The target is 7-cyano-7-deazaguanine synthase from Hahella chejuensis.

Target sequence: MNQSDTSLIPNRAVAIFSGGMDSFTLLNELVQEGKEVFALSFNYGQRHSKELECARQVCESLNIAHKIIDITAINSLLAGSSLTDDIQVPEGHYEEENMKSTVVPNRNMILLSLAIGYAVSLKAEAVYYGAHGGDHAIYPDCRPAFVEIMSEASKLANYEPVEVRAPYLYETKIEILRRGLALGLDYGQTWTCYNGREKACGKCGSCVERLEAFDKNDATDPLAYESVCTG

Starting nanobody, numbered sequentially rather than by an antibody scheme: QWQLVESGGGLVQAGGSLRLSCTASGFTFSRYGMGWYRQTAGNEREWVAFIDTGGGTNYADSVEGRFTISRDNAKNTVYLQMNSLKPEDTAVYYCAAIVRGIPFSHPNRYWGQGTPVTVSS

Folding the sequences together gives this model.
């Protein structure tokens, strides 16, 4: 028998959606494949909300169910560490400007565990996220072996096997963008700048890499920029 | 304004050594992981080495055992000690300050200008 009385709903998936380019491409590819997609975003106290604002707008335009989960409470467990380099130290805990903050090396494990829990509640068959080749050489929680083990742990931890999938694991930012351009996606709906101003700055590392990816694809970035190549 | 300036590149014979330096300014150096990358003409930048804020290191397979990354937070400087150099190590070497931003997004990398390294046979 090819179809069982499983509680999982075929083609239902949770997609982790940050509002950046890679997760935007992933979300749209899943929708085009006919998946029933539930988008999940995290509020962990990031310096600005620009990417989350983009995520809300995209999900509204695509008529996708979207949940933003507040996880700032877990910061108390992360003394001396954070989920992002940009988390501002709360008033009263700030001691010196040069005080270190270390991003926890296993942050994707923490966040994927929450996403898996959401998928279970939805009877979704999988969690998707946009980890790609540029990240996995540096970060342990972005490597192919980690993704494989998280997926196996998820299957074992639940009565119904929920998979963890990272379709872009072996692809570059240039290749991921090429996929989305071939689909006619409007990347003006995304945000990647380190700064949360009205326009992207055009000179931070993320802006430079984003502009490079468009150049390598012989395309023009529709995002508005304050400047390009200043400095 | 974030700035990274590489130095120490040059011409060296195969089997030789070079020490690259990268001096940072405009940000709190000790808060960020640092990486070294290299690039040959017509190719994407290839990751070489990474050092986190706590001193943990990681290396590309092609350089492990030959290269050592280190940092001196008092001098806002990251180093790459390159030993047993091969002609295949010829590239422009870039340092990067790495900001691990929003989870499941591409990390934000701030690049230096690069320093050329040529390894002759």
């Amino acid at each position: 028998m090819n179809q069982s009385d499983t509680s999982l709903i075929p083609n239902r998936a949770v997609a982790i959606f940050s509002g950046g380019m890679d997760s935007f491409t992933l979300l749209n590819e899943l929708v085009q494949e006919g998946k029933e997609v539930f988008a999940l975003s995290f509020n962990y106290g990031q310096r600005h909300s620009k990417e989350l604002e983009c995520a809300r707008q995209v999900c509204e335009s695509l008529n996708i169910a979207h949940k933003i989960i507040d996880i700032t409470a877990i910061n108390s467990l992360l003394a001396g560490s954070s989920l992002t380099d940009d988390i501002q130290v709360p008033e009263g805990h700030y001691e010196e400007e040069n005080m270190k903050s270390t991003v926890v090396p296993n942050r994707n494990m923490i966040l994927l565990s929450l996403a898996i829990g959401y998928a279970v509640s939805l009877k979704a068959e999988a969690v998707y996220y946009g980890a790609h080749g540029g990240d996995h050489a540096i970060y342990p929680d972005c490597r192919p072996a980690f993704v494989e083990i998280m997926s196996e742990a998820s299957k074992l931890a639940n009565y119904e096997p929920v998979e963890v999938r990272a379709p872009y694991l072996y692809e570059t930012k240039i290749e991921i963008l090429r996929r989305g351009l071939a689909l006619g996606l409007d990347y003006g709906q995304t945000w990647t700048c380190y700064n949360g101003r009205e326009k992207a700055c055009g000179k931070c590392g993320s802006c430079v890499e984003r502009l490079e990816a468009f150049d390598k694809n012989d395309a023009t970035d529709p995002l508005a920029y304050e400047s390009v190549c200043t400095g | 304004q974030w700035q990274l300036v590489e130095s120490g590149g040059g011409l060296v014979q195969a089997g030789g050594s070079l020490r690259l330096s990268c001096t940072a300014s405009g940000f709190t150096f000790s808060r960020y992981g640092m990486g070294w990358y290299r690039q040959t003409a017509g190719n994407e930048r290839e990751w070489v080495a990474f050092i986190d804020t706590g001193g943990g290191t990681n290396y590309a397979d092609s350089v492990e055992g030959r290269f050592t990354i280190s940092r001196d937070n008092a001098k806002n400087t990251v180093y790459l000690q390159m030993n047993s150099l091969k002609p295949e190590d010829t590239a422009v070497y870039y340092c990067a300050a790495i900001v691990r931003g929003i989870p499941f997004s591409h990390p934000n990398r701030y690049w230096g200008q690069g320093t050329p390294v040529t390894v002759s046979s």

Every structure and every verdict on binding here comes from computation, not measurement.

## Trial 1: H106S

The CDR3 mutation H106S is predicted to improve binding slightly. The binder's His106 hydrogen-bonds to target His132 and Glu209 and rests against His132 and Lys173. Serine keeps a bond to His132 and adds one to target Asp135, suggesting that a small polar group is enough among these polar and charged neighbours. This variant becomes the reference, the running best against which new mutations are judged.

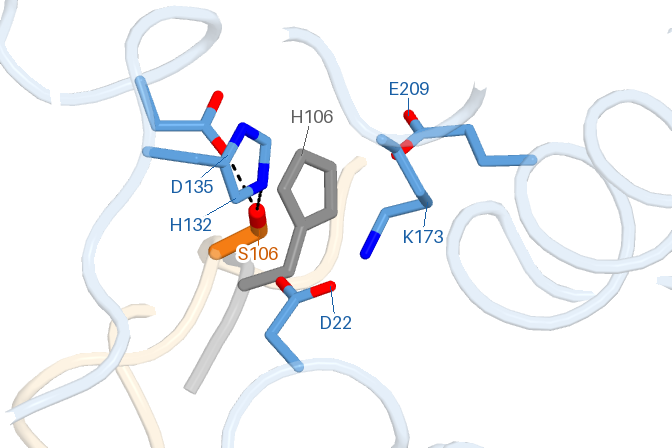
H106S, with the old side chain in gray, the new one in orange, and target residues including His132, Asp135 and Glu209 in blue. These views use one predicted model apiece and draw its polar contacts as dashes; the text counts only contacts that most of the models share.

## Trial 2: G101E

With G101E, also in CDR3, predicted affinity is lower, so the reference stands. The backbone of binder Gly101 hydrogen-bonds to target Tyr44, Thr84 and Arg107. Glutamate trades these for packing and a hydrogen bond with target Tyr139, and the nanobody shifts. The new contact apparently does not repay the losses.

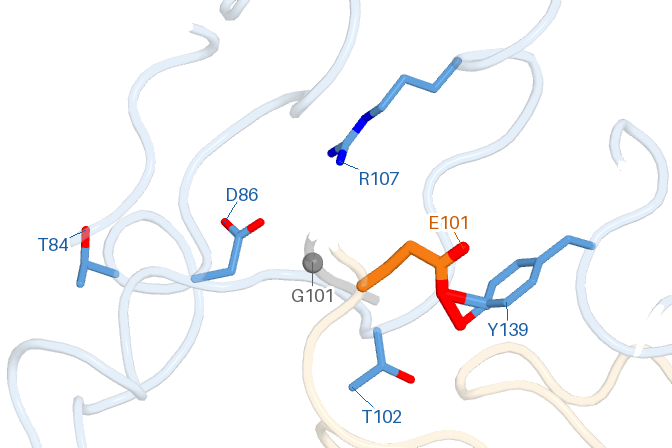
G101E with target Thr84, Arg107 and Tyr139.

## Trial 3: N108L

N108L in CDR3 leaves predicted affinity about the same and is not kept. The binder's Asn108 touches target Tyr194 and hydrogen-bonds to Gly205 and Ser206. Leucine's side chain cannot form such bonds, but it lies against Tyr194 and Ser206, which may compensate.

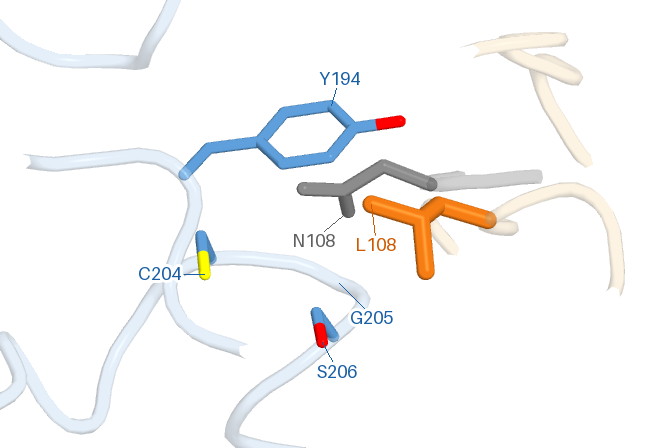
N108L beside target Tyr194, Gly205 and Ser206.

## Trial 4: P103Y

By the model, the CDR3 variant P103Y is about as likely to bind as the reference. Binder Pro103 sits against target Tyr44, Arg107 and Leu111. The larger tyrosine loses Arg107 but reaches Ile16, Ser18 and Phe42, while binder Arg100 loses backbone hydrogen bonds to target Thr84 and Asp85. Gains and losses may cancel, and proline stays.

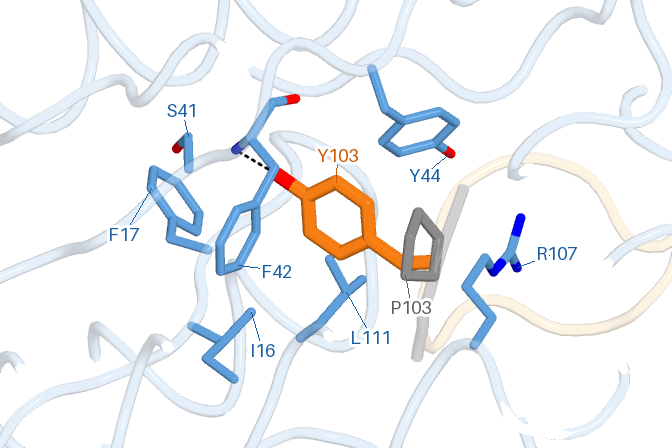
P103Y among target Ile16, Phe42, Tyr44, Arg107 and Leu111.

## Trial 5: R100D

Reversing a CDR3 charge with R100D is expected to enhance affinity. Binder Arg100 looks well connected, with backbone hydrogen bonds to target Thr84 and Asp85 and a salt bridge to Asp141, but it also lies close to the positive target Arg107. Aspartate only grazes target Thr102 and Tyr194. The pose changes, and the backbone of binder Phe104 gains a hydrogen bond to the target's Asn108.

Relief of charge repulsion, or better seating of the loop, may outweigh the lost contacts. The reference is now H106S+R100D.

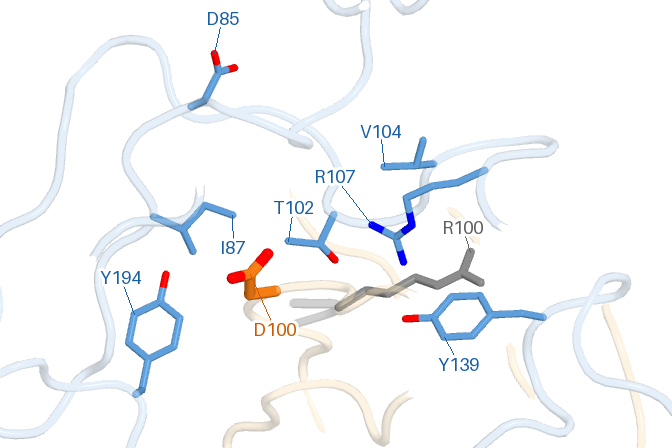
R100D with target Asp85, Thr102, Arg107 and Tyr194.

## Trial 6: R31W

In CDR1, R31W makes little difference to predicted binding and is set aside. Binder Arg31 contacts target Met99 and Lys100, hydrogen-bonding to the Met99 backbone. Tryptophan covers these and Glu95 to Glu97 too, but binder Phe104 loses touch with target Phe42. A wider local footprint need not make a better interface overall.

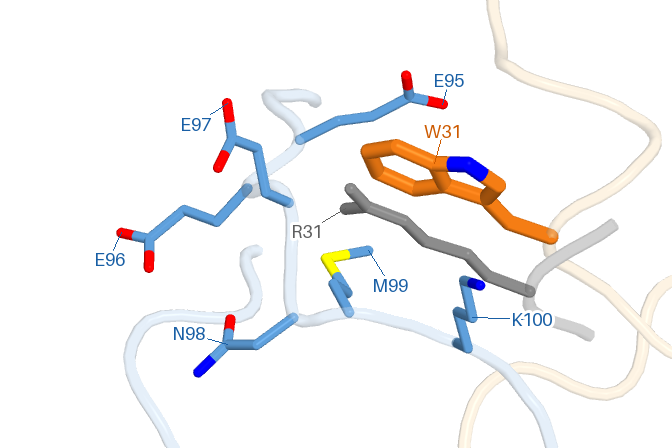
R31W alongside the target stretch from Glu95 to Lys100.

## Trial 7: V99L

Predicted affinity holds steady with V99L in CDR3. Binder Val99 leans on target Tyr194, whereas leucine meets target Ile87 instead. This looks like an even exchange of hydrophobic contacts, and the reference keeps valine.

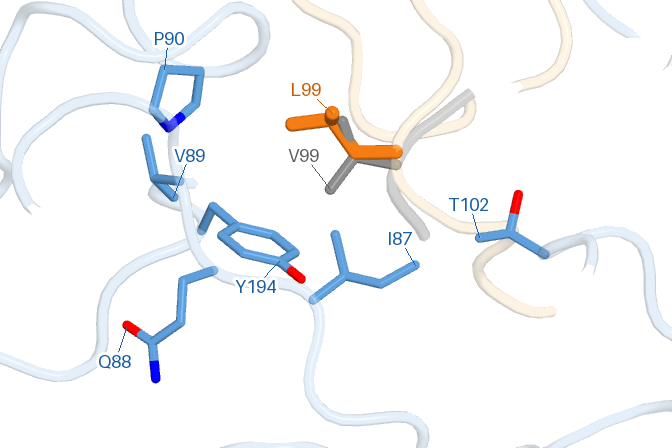
V99L with target Ile87 and Tyr194.

## Trial 8: R31Q

R31Q is expected neither to enhance nor to reduce affinity, and is not carried forward. Glutamine gives up arginine's contacts with target Met99 and Lys100 and hydrogen-bonds to target Asp85. With three quite different side chains faring alike, binder position 31 seems tolerant.

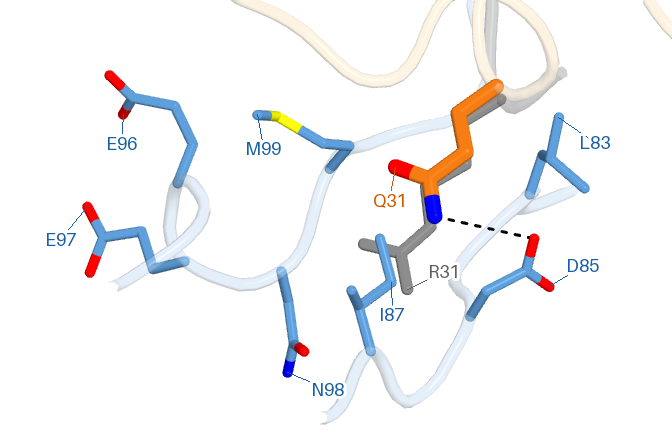
R31Q near target Asp85, Ile87 and Met99.

## Trial 9: N108T

N108T is predicted to impair binding, so asparagine stays. Threonine preserves both the packing on target Tyr194 and the hydrogen bond to Ser206, so local contacts do not explain the result. The nanobody does move, and its framework Glu44 loses hydrogen bonds to the backbone of target Lys173 and Ile174, which may contribute.

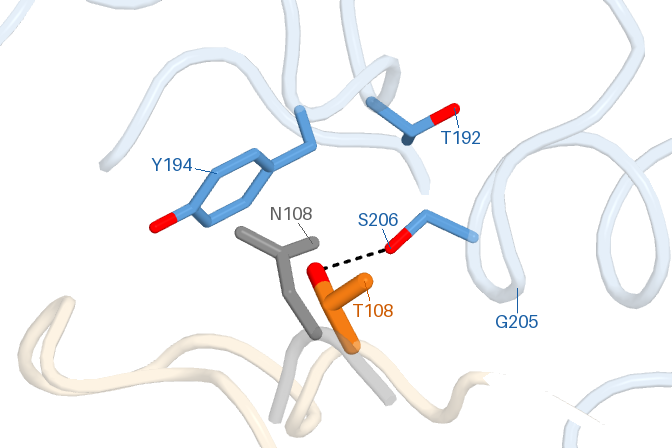
N108T beside target Tyr194, Gly205 and Ser206.

## Trial 10: F104Q

The CDR3 mutation F104Q makes the design far less likely to bind, by the model, and is rejected. Binder Phe104 nestles among target Ile16, Phe42, Asn108, Leu111, Leu112 and Tyr129, a largely hydrophobic pocket. The glutamine variant cannot be placed reliably on the target, so its contacts are unknown. A polar amide is probably a poor substitute for the ring in such surroundings.

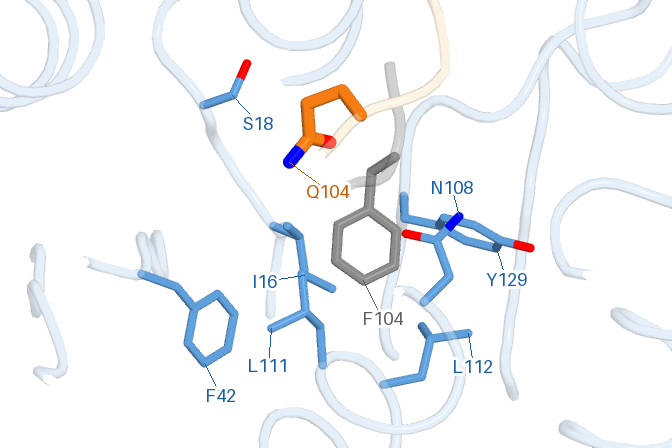
F104Q with target Ile16, Phe42, Leu111, Leu112 and Tyr129.

## Trial 11: G101F

Predicted affinity is far higher with G101F. In the reference, binder Gly101 offers only a backbone hydrogen bond to target Arg107. Phenylalanine instead presses against target Val104, Pro105 and Tyr139. As the nanobody resettles, its Phe50 also reaches Val104, and the backbones of its Ile102 and Ser105 hydrogen-bond to Tyr139.

Glutamate also reaches Tyr139 from this position, yet fares worse in an earlier reference, so the benefit probably comes from nonpolar packing rather than size alone. The reference becomes H106S+R100D+G101F.

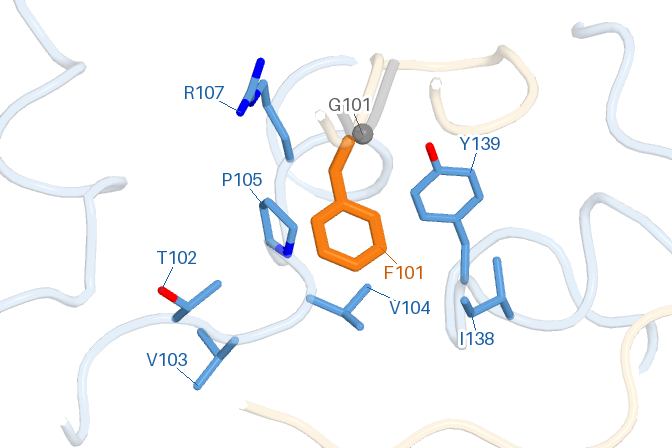
G101F with target Val104, Pro105, Arg107 and Tyr139.

## Trial 12: F104Q

On the new reference, F104Q is again expected to reduce affinity greatly. In an altered pose, glutamine touches target Ser18, Phe42 and Tyr44 and hydrogen-bonds to the Phe42 backbone, but the ring's contacts with Ile16, Asn108, Leu111, Leu112 and Tyr129 are gone. Binder Phe101 evidently cannot make up for this loss, and Phe104 is retained.

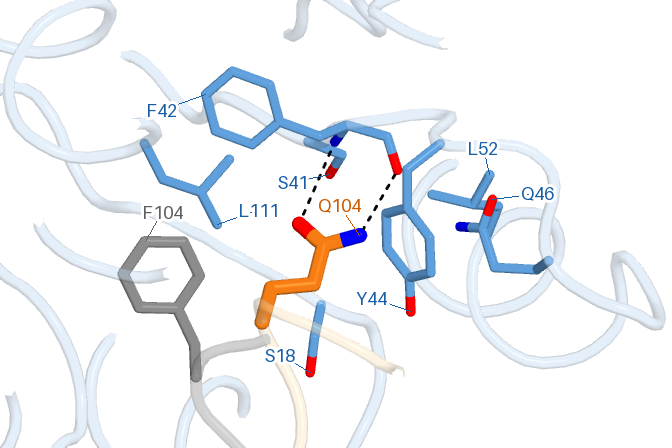
F104Q near target Ser18, Phe42 and Tyr44.

## Trial 13: N108W

N108W has no clear effect on predicted affinity, leaving the reference unchanged. Tryptophan loses the hydrogen bond to target Ser206, keeps contact with Tyr194 and adds Arg47. As with leucine, the result suggests that this bond is dispensable when other packing is available.

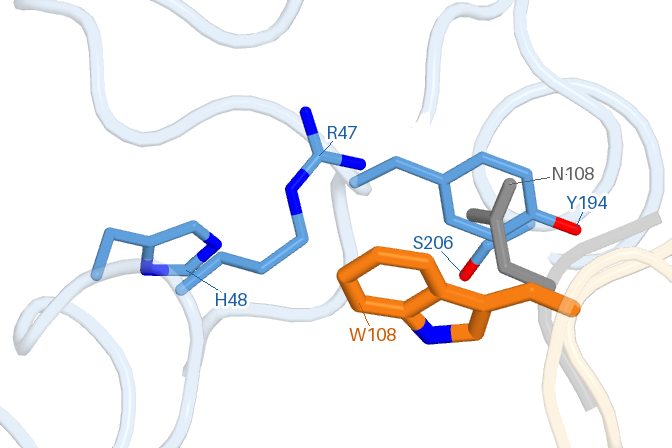
N108W with target Arg47, Tyr194 and Ser206.

## Trial 14: I98Y

With I98Y, near the start of CDR3, modelled binding is much the same. Binder Ile98 only brushes target Ile138, and tyrosine makes fuller contact. Elsewhere, binder Gln39 and Asn58 lose hydrogen bonds to target Glu212 and Arg143, respectively, perhaps offsetting the gain. Isoleucine stays.

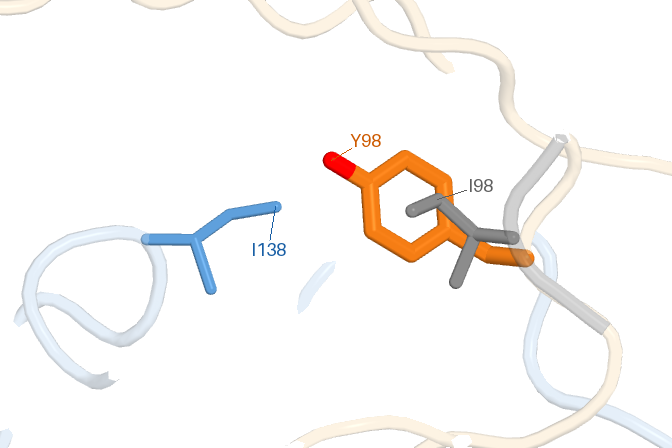
I98Y next to target Ile138.

## Trial 15: S106Y

S106Y lowers predicted affinity and is not adopted. Binder Ser106 hydrogen-bonds to target Asp135 and, through its backbone, to His136. Tyrosine bonds instead to target Asp22 and His132 and also lies against Asp135, His136 and Lys173. Since serine also edges out histidine, a ring may crowd this site or shield its charged groups from water.

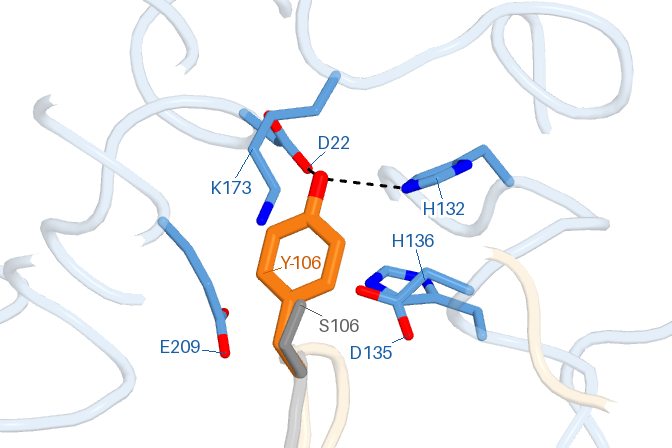
S106Y among target Asp22, His132, Asp135, His136 and Lys173.

## The best design and what the target favors

The best design in the series is R100D+G101F+H106S, with predicted affinity far higher than that of the starting nanobody.

Final sequence: QWQLVESGGGLVQAGGSLRLSCTASGFTFSRYGMGWYRQTAGNEREWVAFIDTGGGTNYADSVEGRFTISRDNAKNTVYLQMNSLKPEDTAVYYCAAIVDFIPFSSPNRYWGQGTPVTVSS

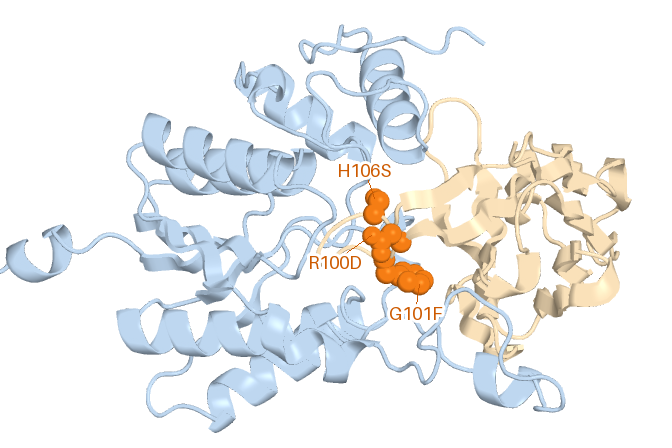
The whole final complex, with the target in pale blue, the binder in pale orange, and the side chains changed by R100D+G101F+H106S as orange spheres.

The predictions favor an interface carried by CDR3, with two aromatic anchors. Binder Phe104 fills the pocket lined by target Ile16, Phe42, Leu111, Leu112 and Tyr129, while binder Phe101 covers target Val104, Pro105 and Tyr139. Around them, the model prefers aspartate to arginine at binder position 100 and, slightly, a small polar serine to histidine at 106. Binder Arg109 forms salt bridges with target Asp135 and Glu209, and framework Glu44, Trp47 and Trp111 add contacts, though no trial tests their importance.

Binder positions 31, 98, 99 and 103 accept the substitutions tried without predicted gain, and 108 accepts leucine or tryptophan. The choices to avoid, by the model, are glutamine at 104 above all, then glutamate at 101, tyrosine at 106 and threonine at 108. Extra contacts alone are a poor guide: the predictions favor nonpolar rings on this target's hydrophobic patches and a compact polar side chain beside its His132 and Asp135.